# A nanobody on a helix-turn-helix surface

Let's begin with the surface the binder covered: a patch of helices and connecting loops on a helix-turn-helix transcriptional regulator from *Paracoccus pantotrophus*.

Here is the target: MKLRAIRESKGLSQAQLGELIGKDQATVQRAETMHKSAKLETYIACADALGVELSDIFTESRSDEEALLVIAYRSASSAARSRVLANLSEAEALPTEDDSRAKKADKGLGG

And here is the starting nanobody: QVQLQESGGGLVQPGGSLRLSCAASGTDFEINIMGWYRQAPGKERELVASINSKGTGHYAESVEGRFTISRDNVKNTLYLQMNSLKPEDTAMYYCRDVRHNSWGQGTQVTVSS

Predicted starting complex, target first:
């Protein structure tokens, strides 16, 4: 479920998305948590308002970062897509780090 | 600072047409979800149309088929083409940058019967 990640990537609060679809914040919250009362129409309306496909919301096999990357790529110009693919090809062999130093930073220092 | 300036309102006969414009500055316009809202006297402000970053418009049921939202990302301008206007379309019309919760000052549309 990627609705929250997609909404946040567009800088919208739950209330703001609710307003775009004629619903309140609680309706969006129930959709984001896949509450049993959430209706398919709500997910369709969210997808339309956010400019994404319904399948982008319901992907379980992707991380949030991967889902947002795919959406951004589909929205990009042909030239921008080509630049992204070139950059990723160049960076293909990035080393995998054991993040023991980064893990210490995450535990208490930030930044 | 996001700044939004509406224009193009006025007095029009039923069945007539108007085109509203909203000039945006201080924002990354082309990635924003933009909206047109309206408020009639004694009523709550309501969404009329929104447009996503892909340029796809979405409309309130009451205006679908009559109104068209569009955007010009070169001029950072949002448009609302209003056709087949009815007296019930009479309202103050507002442009909104939804992400930043920013509003214009409004432009009056009056459809006289």

Every effect came from comparing predicted structures, so both the contacts and the outcomes were computed, never measured. Numbering is sequential along each chain, with no antibody scheme, and all mutations were in the binder. Each design was built on the best so far, the incumbent, and its mutations were kept only if it took that place. The starting nanobody had no reliably predicted pose.

## CDR2, CDR3 and the target's backbone

The first design, H58Y + R96D + V98H, was predicted to be damaging. Neither it nor its parent settled convincingly on the target, so no contacts could explain why.

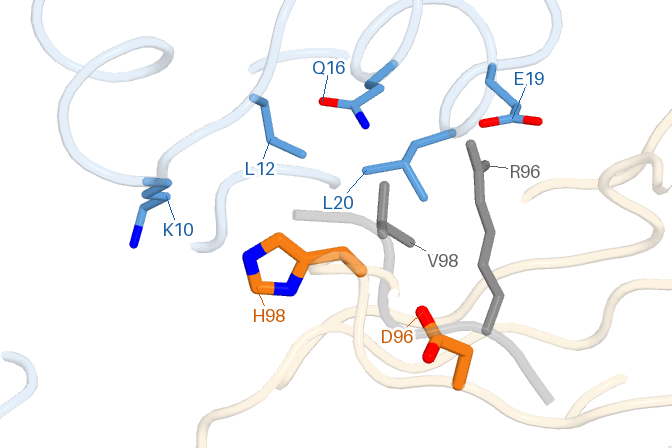
V98H and R96D near target K10, Q16 and E19, with old side chains gray, new ones orange and target residues blue. Dashes in these pictures mark polar contacts in a single prediction; only those that persist from model to model count as bonds in the text.

With S50P + H58R + R99N, computed binding went up sharply, and this became the incumbent. A credible pose emerged: P50 lay against target L20, R58 hydrogen-bonded to the backbone of target L20 and I21, and N99 to that of target K10. Arginine's length suits reaching backbone carbonyls, though no single mutation could take the credit.

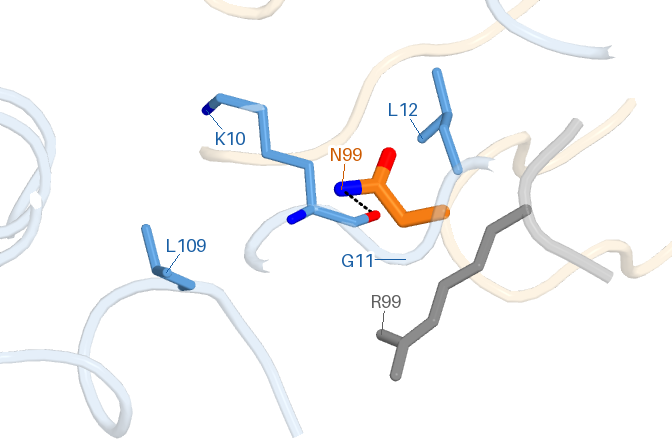
R99N with target K10, G11 and L12.

N52Y + R58S + V98I was predicted to be severely damaging, and the pose became uncertain. N52 had bonded to target D48's backbone beside G51, while V98 had rested on target L12 and L20. Tyrosine might have crowded the first spot, and serine probably lacked the reach of R58.

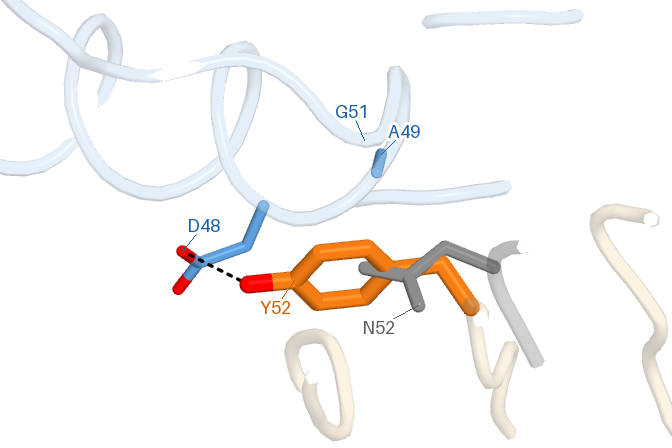
N52Y with target D48, A49 and G51.

For E30D + K54E + N101D, computed binding fell steeply, leaving no dependable pose. E30 had no lasting contact and N101 only grazed target Q16, but K54 had formed a salt bridge with target E53. Reversing that charge was a plausible culprit.

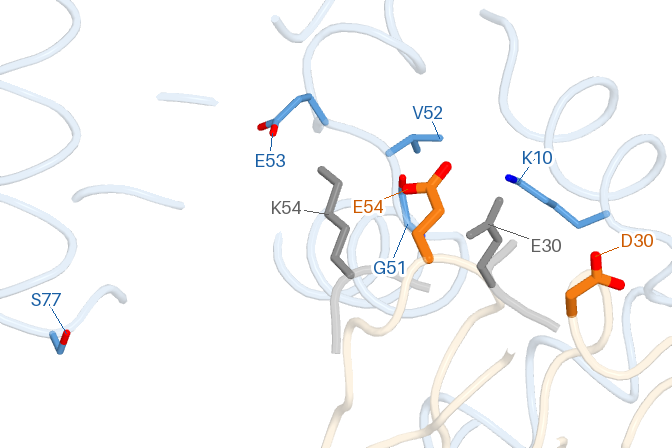
K54E and E30D, with target K10, G51 and E53.

## Around the target's G51 loop

S53D alone was predicted to be damaging. Where serine had made no stable contact, aspartate paired with target K10. However, K54 lost target E53, L47 lost target E19, and R58 lost its bond to target L20's backbone. The new salt bridge apparently cost more than it returned.

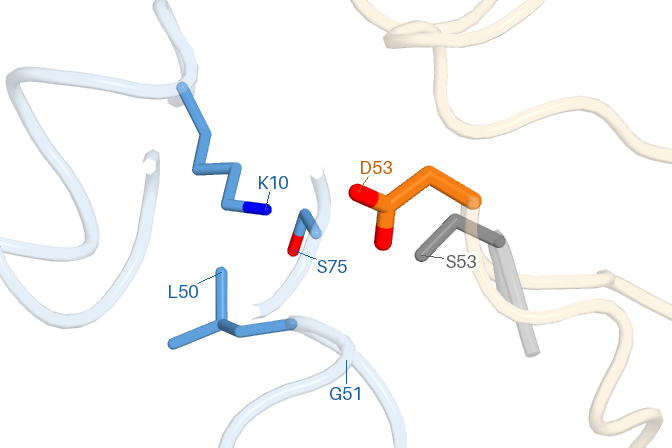
S53D with target K10, L50 and G51.

Computed binding also went down with K54H. Histidine still lay against target G51 and added a hydrogen bond to its backbone, but the salt bridge to target E53 disappeared. A shorter, mostly neutral side chain seemed a poor substitute for lysine.

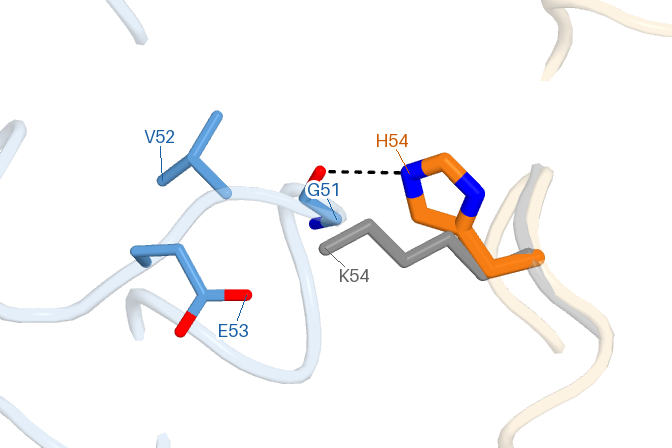
K54H with target G51, V52 and E53.

S53D + T56H + N99S was predicted to be advantageous and became the incumbent. D53 again paired with target K10, H56 gave a previously idle position a hydrogen bond to target D48, and S99 kept the bond to target K10's backbone. K54 traded target E53 for hydrogen bonds to target S75 and the G51 backbone. Notice that a mutation that had hurt alone now belonged to a better design, presumably thanks to its companions.

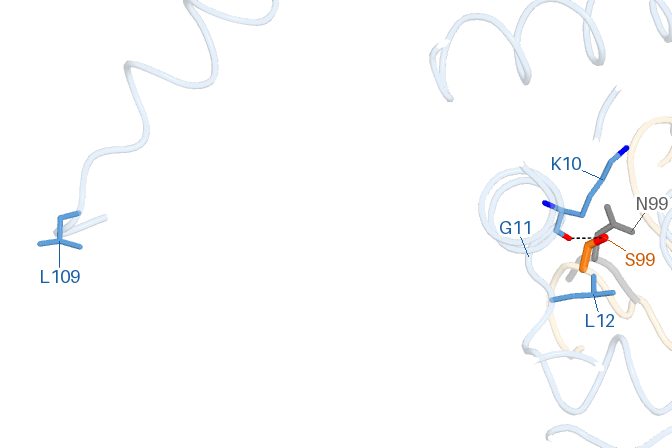
N99S with target K10, G11 and L12.

## Facing the target's acids and leucines

N52D + H56Y + R96K sent computed binding far down, and the model could no longer place the binder reliably. N52 and H56 had both bonded to target D48, and R96 had paired with target E19. Aspartate's side chain cannot donate a hydrogen bond as asparagine's does, and it may have repelled that nearby acid.

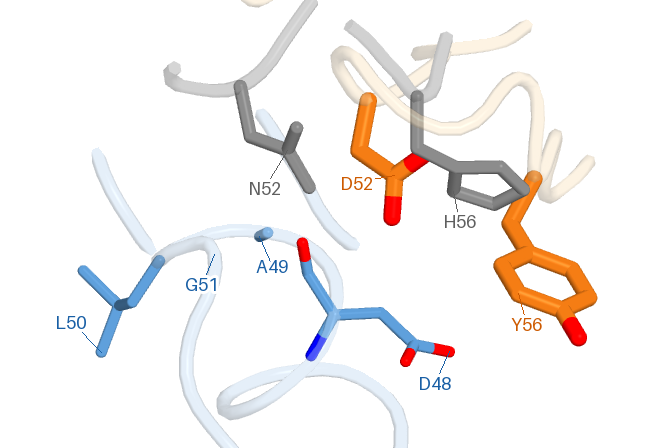
N52D and H56Y with target D48, A49 and G51.

H56R + R58Y + S99T was likewise predicted to be very damaging, with no trustworthy pose. All three positions had made hydrogen bonds, and in this incumbent R58 also formed a salt bridge with target D48. Tyrosine could not supply that charge, and arginine at 56 evidently did not rescue the design.

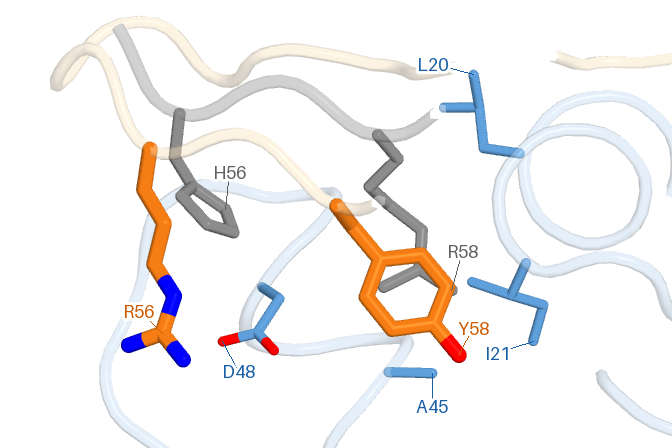
R58Y and H56R with target L20, I21 and D48.

With V98D, computed binding went down. Valine had nestled against target L12, Q16 and L20, whereas aspartate merely brushed them. I33 also lost target L12, and framework Y37 lost target E19. A charge, which prefers water, probably sat badly among those leucines.

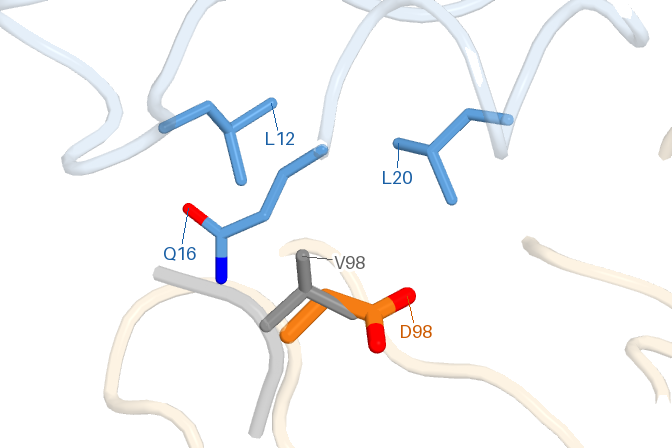
V98D with target L12, Q16 and L20.

R58P was predicted to be heavily damaging, and the pose dissolved into uncertainty. Here arginine was removed on its own, along with its bonds to target D48 and the L20 backbone. Proline could replace neither, and might also have distorted the binder's strand.

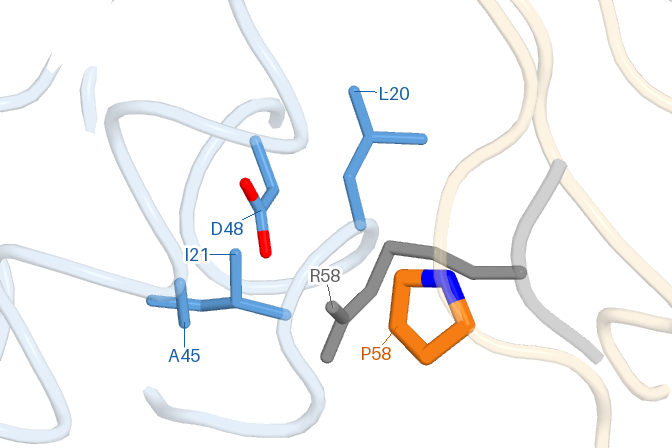
R58P with target L20, I21 and D48.

Computed binding plunged with I33T + N52V + D53H, which had no clear placement. I33 had leaned on target K10, L12 and L50, N52 had bonded to target D48's backbone, and D53 had paired with target K10. Nonpolar bulk, a hydrogen-bonding group and a negative charge went together, so blame could not be divided.

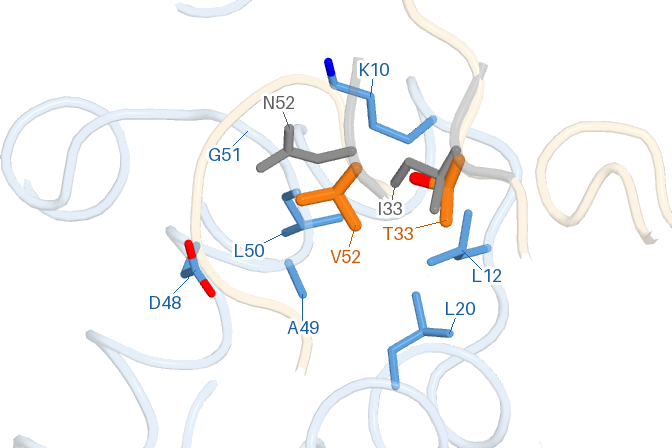
I33T and N52V, laid onto the earlier design's pose, with target K10, L12, D48 and L50.

P50S, restoring the original serine, was predicted to be advantageous and gave us a new incumbent. Serine only skimmed target L20, where proline had pressed against it, and V98 lost that leucine too. But R58 now lay along target I21 and D48. Perhaps releasing proline's backbone constraint let the arginine settle.

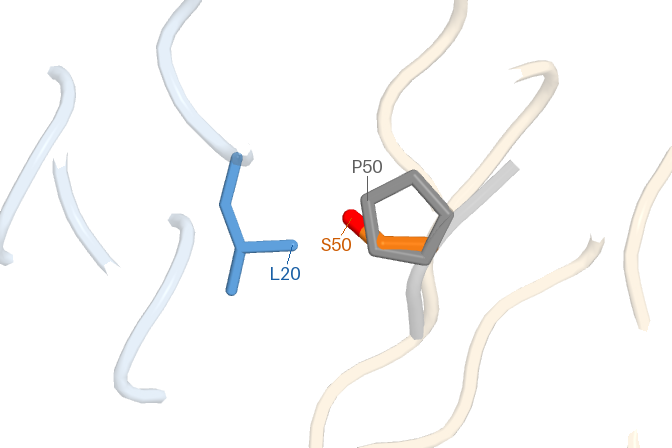
P50S with target L20.

## CDR3 and the flanks of CDR2

N101T was predicted to be tolerated, and the incumbent stayed. A faint touch on target Q16 vanished, and S99 lost its bond to target K10. Meanwhile I33 shifted from target L12 to L20, and V98 regained L20 and swapped side-on contact with target Q16 for a backbone hydrogen bond. These exchanges seemed to cancel.

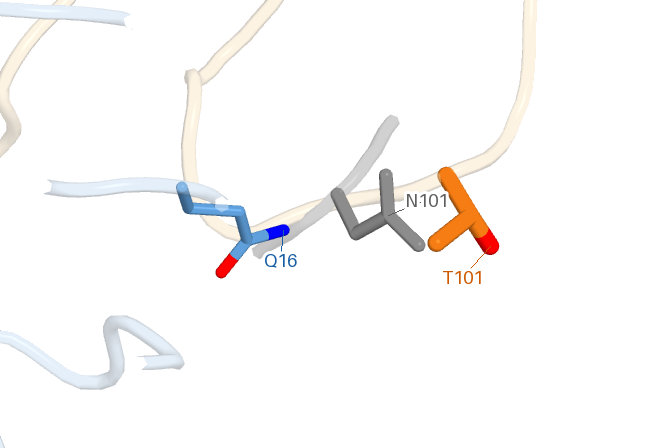
N101T with target Q16.

H100D left computed binding about level and was not kept. Neither residue held a lasting contact with the target, which probably explained the indifference to charge.

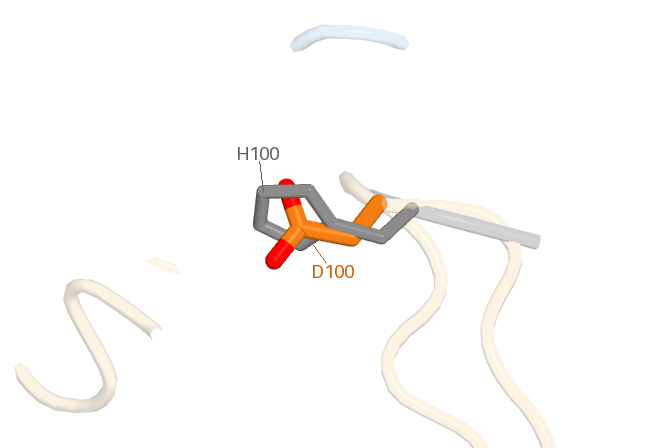
H100D, with no target residue close enough to draw.

For K54H + H56Y + R58Q, computed binding dropped a long way and no reliable pose remained. K54 had engaged target G51 and S75, despite the like charge of target K10 nearby, while H56 and R58 had shared target D48. Glutamine can hydrogen-bond but cannot form arginine's salt bridge, one of several possible causes.

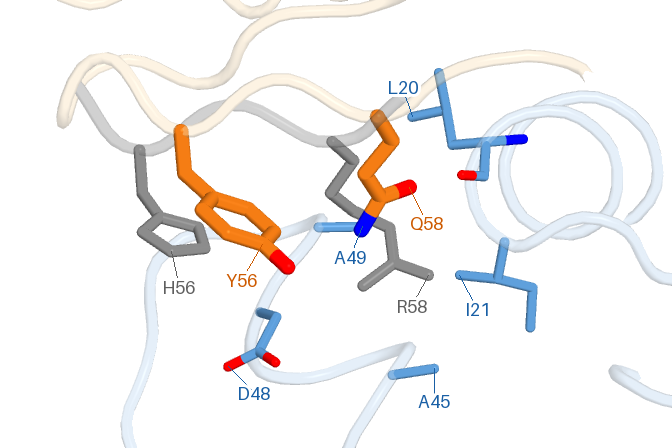
R58Q and H56Y with target L20, I21 and D48.

S99V was predicted to be damaging. Valine rested on target G11 but had no hydroxyl to bond with target K10's backbone. I33 and V98 gained target L20, while I33 lost target L12 and L47 lost target E19. Since N101T had shed the same hydrogen bond harmlessly, that loss was probably only part of the explanation.

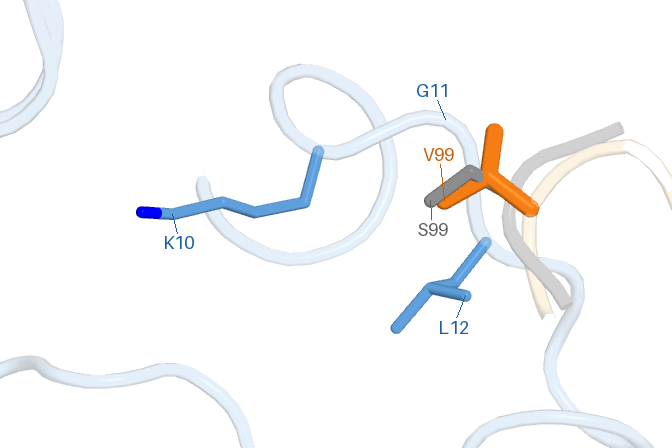
S99V with target K10, G11 and L12.

S50D + D53A + R96T drove computed binding steeply down, leaving the placement unresolved. It removed the groups that had formed salt bridges to target K10 and E19, and put an acid where serine had skimmed target L20. Any of these could have contributed.

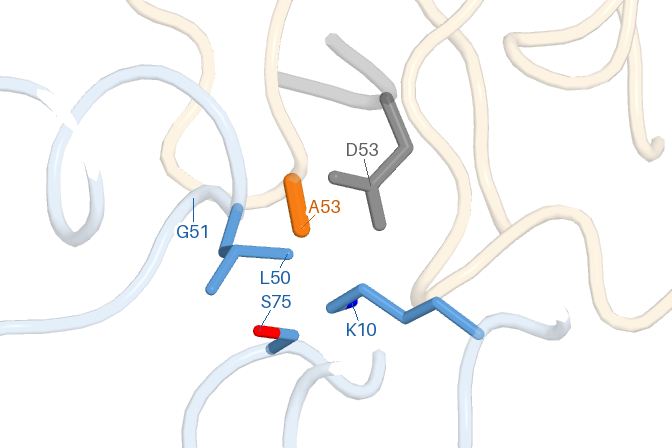
D53A with target K10, L50 and G51.

R58F was predicted to be strongly damaging, again without a credible pose. Arginine had lain against target I21, D48 and A49 while bonding to D48 and the L20 backbone. Phenylalanine offered bulk without charge or hydrogen bonds, which suggested that filling the space was insufficient.

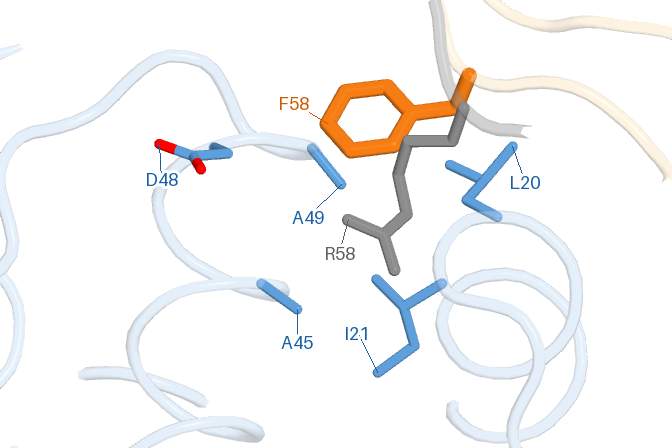
R58F with target L20, I21, D48 and A49.

## What this surface wanted

The best design overall was the incumbent left by P50S, differing from the start by S53D + T56H + H58R + R99S: QVQLQESGGGLVQPGGSLRLSCAASGTDFEINIMGWYRQAPGKERELVASINDKGHGRYAESVEGRFTISRDNVKNTLYLQMNSLKPEDTAMYYCRDVSHNSWGQGTQVTVSS

Its predicted binding was far better than the start's, although the modelled interface was only moderately confident.

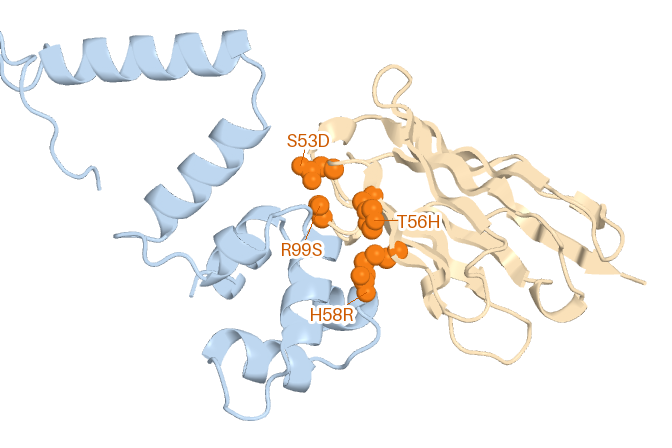
The final complex, with the target pale blue, the binder pale orange and side chains that differ from the start as orange spheres.

So what did the predictions favor? Most clearly, arginine at binder position 58, reaching target D48 and the L20 backbone. Around it, they favored hydrogen-bonding N52 and H56 facing target D48, lysine at 54 by target G51, and serine over proline at 50. Binder R96 and D53 complemented target E19 and K10, although D53 appeared in an improved design only alongside other mutations.

Nonpolar I33 and V98 covered the area around target L12, while framework Y37 and L47 met target E19. Position 99 suited a small polar side chain able to reach target K10's backbone, and positions 100 and 101 accepted the single mutations tried.

The predictions argued against replacing R58, putting an acid at 98, or using histidine at 54 or valine at 99. They also counselled against trusting a new salt bridge before checking what its neighbors had lost.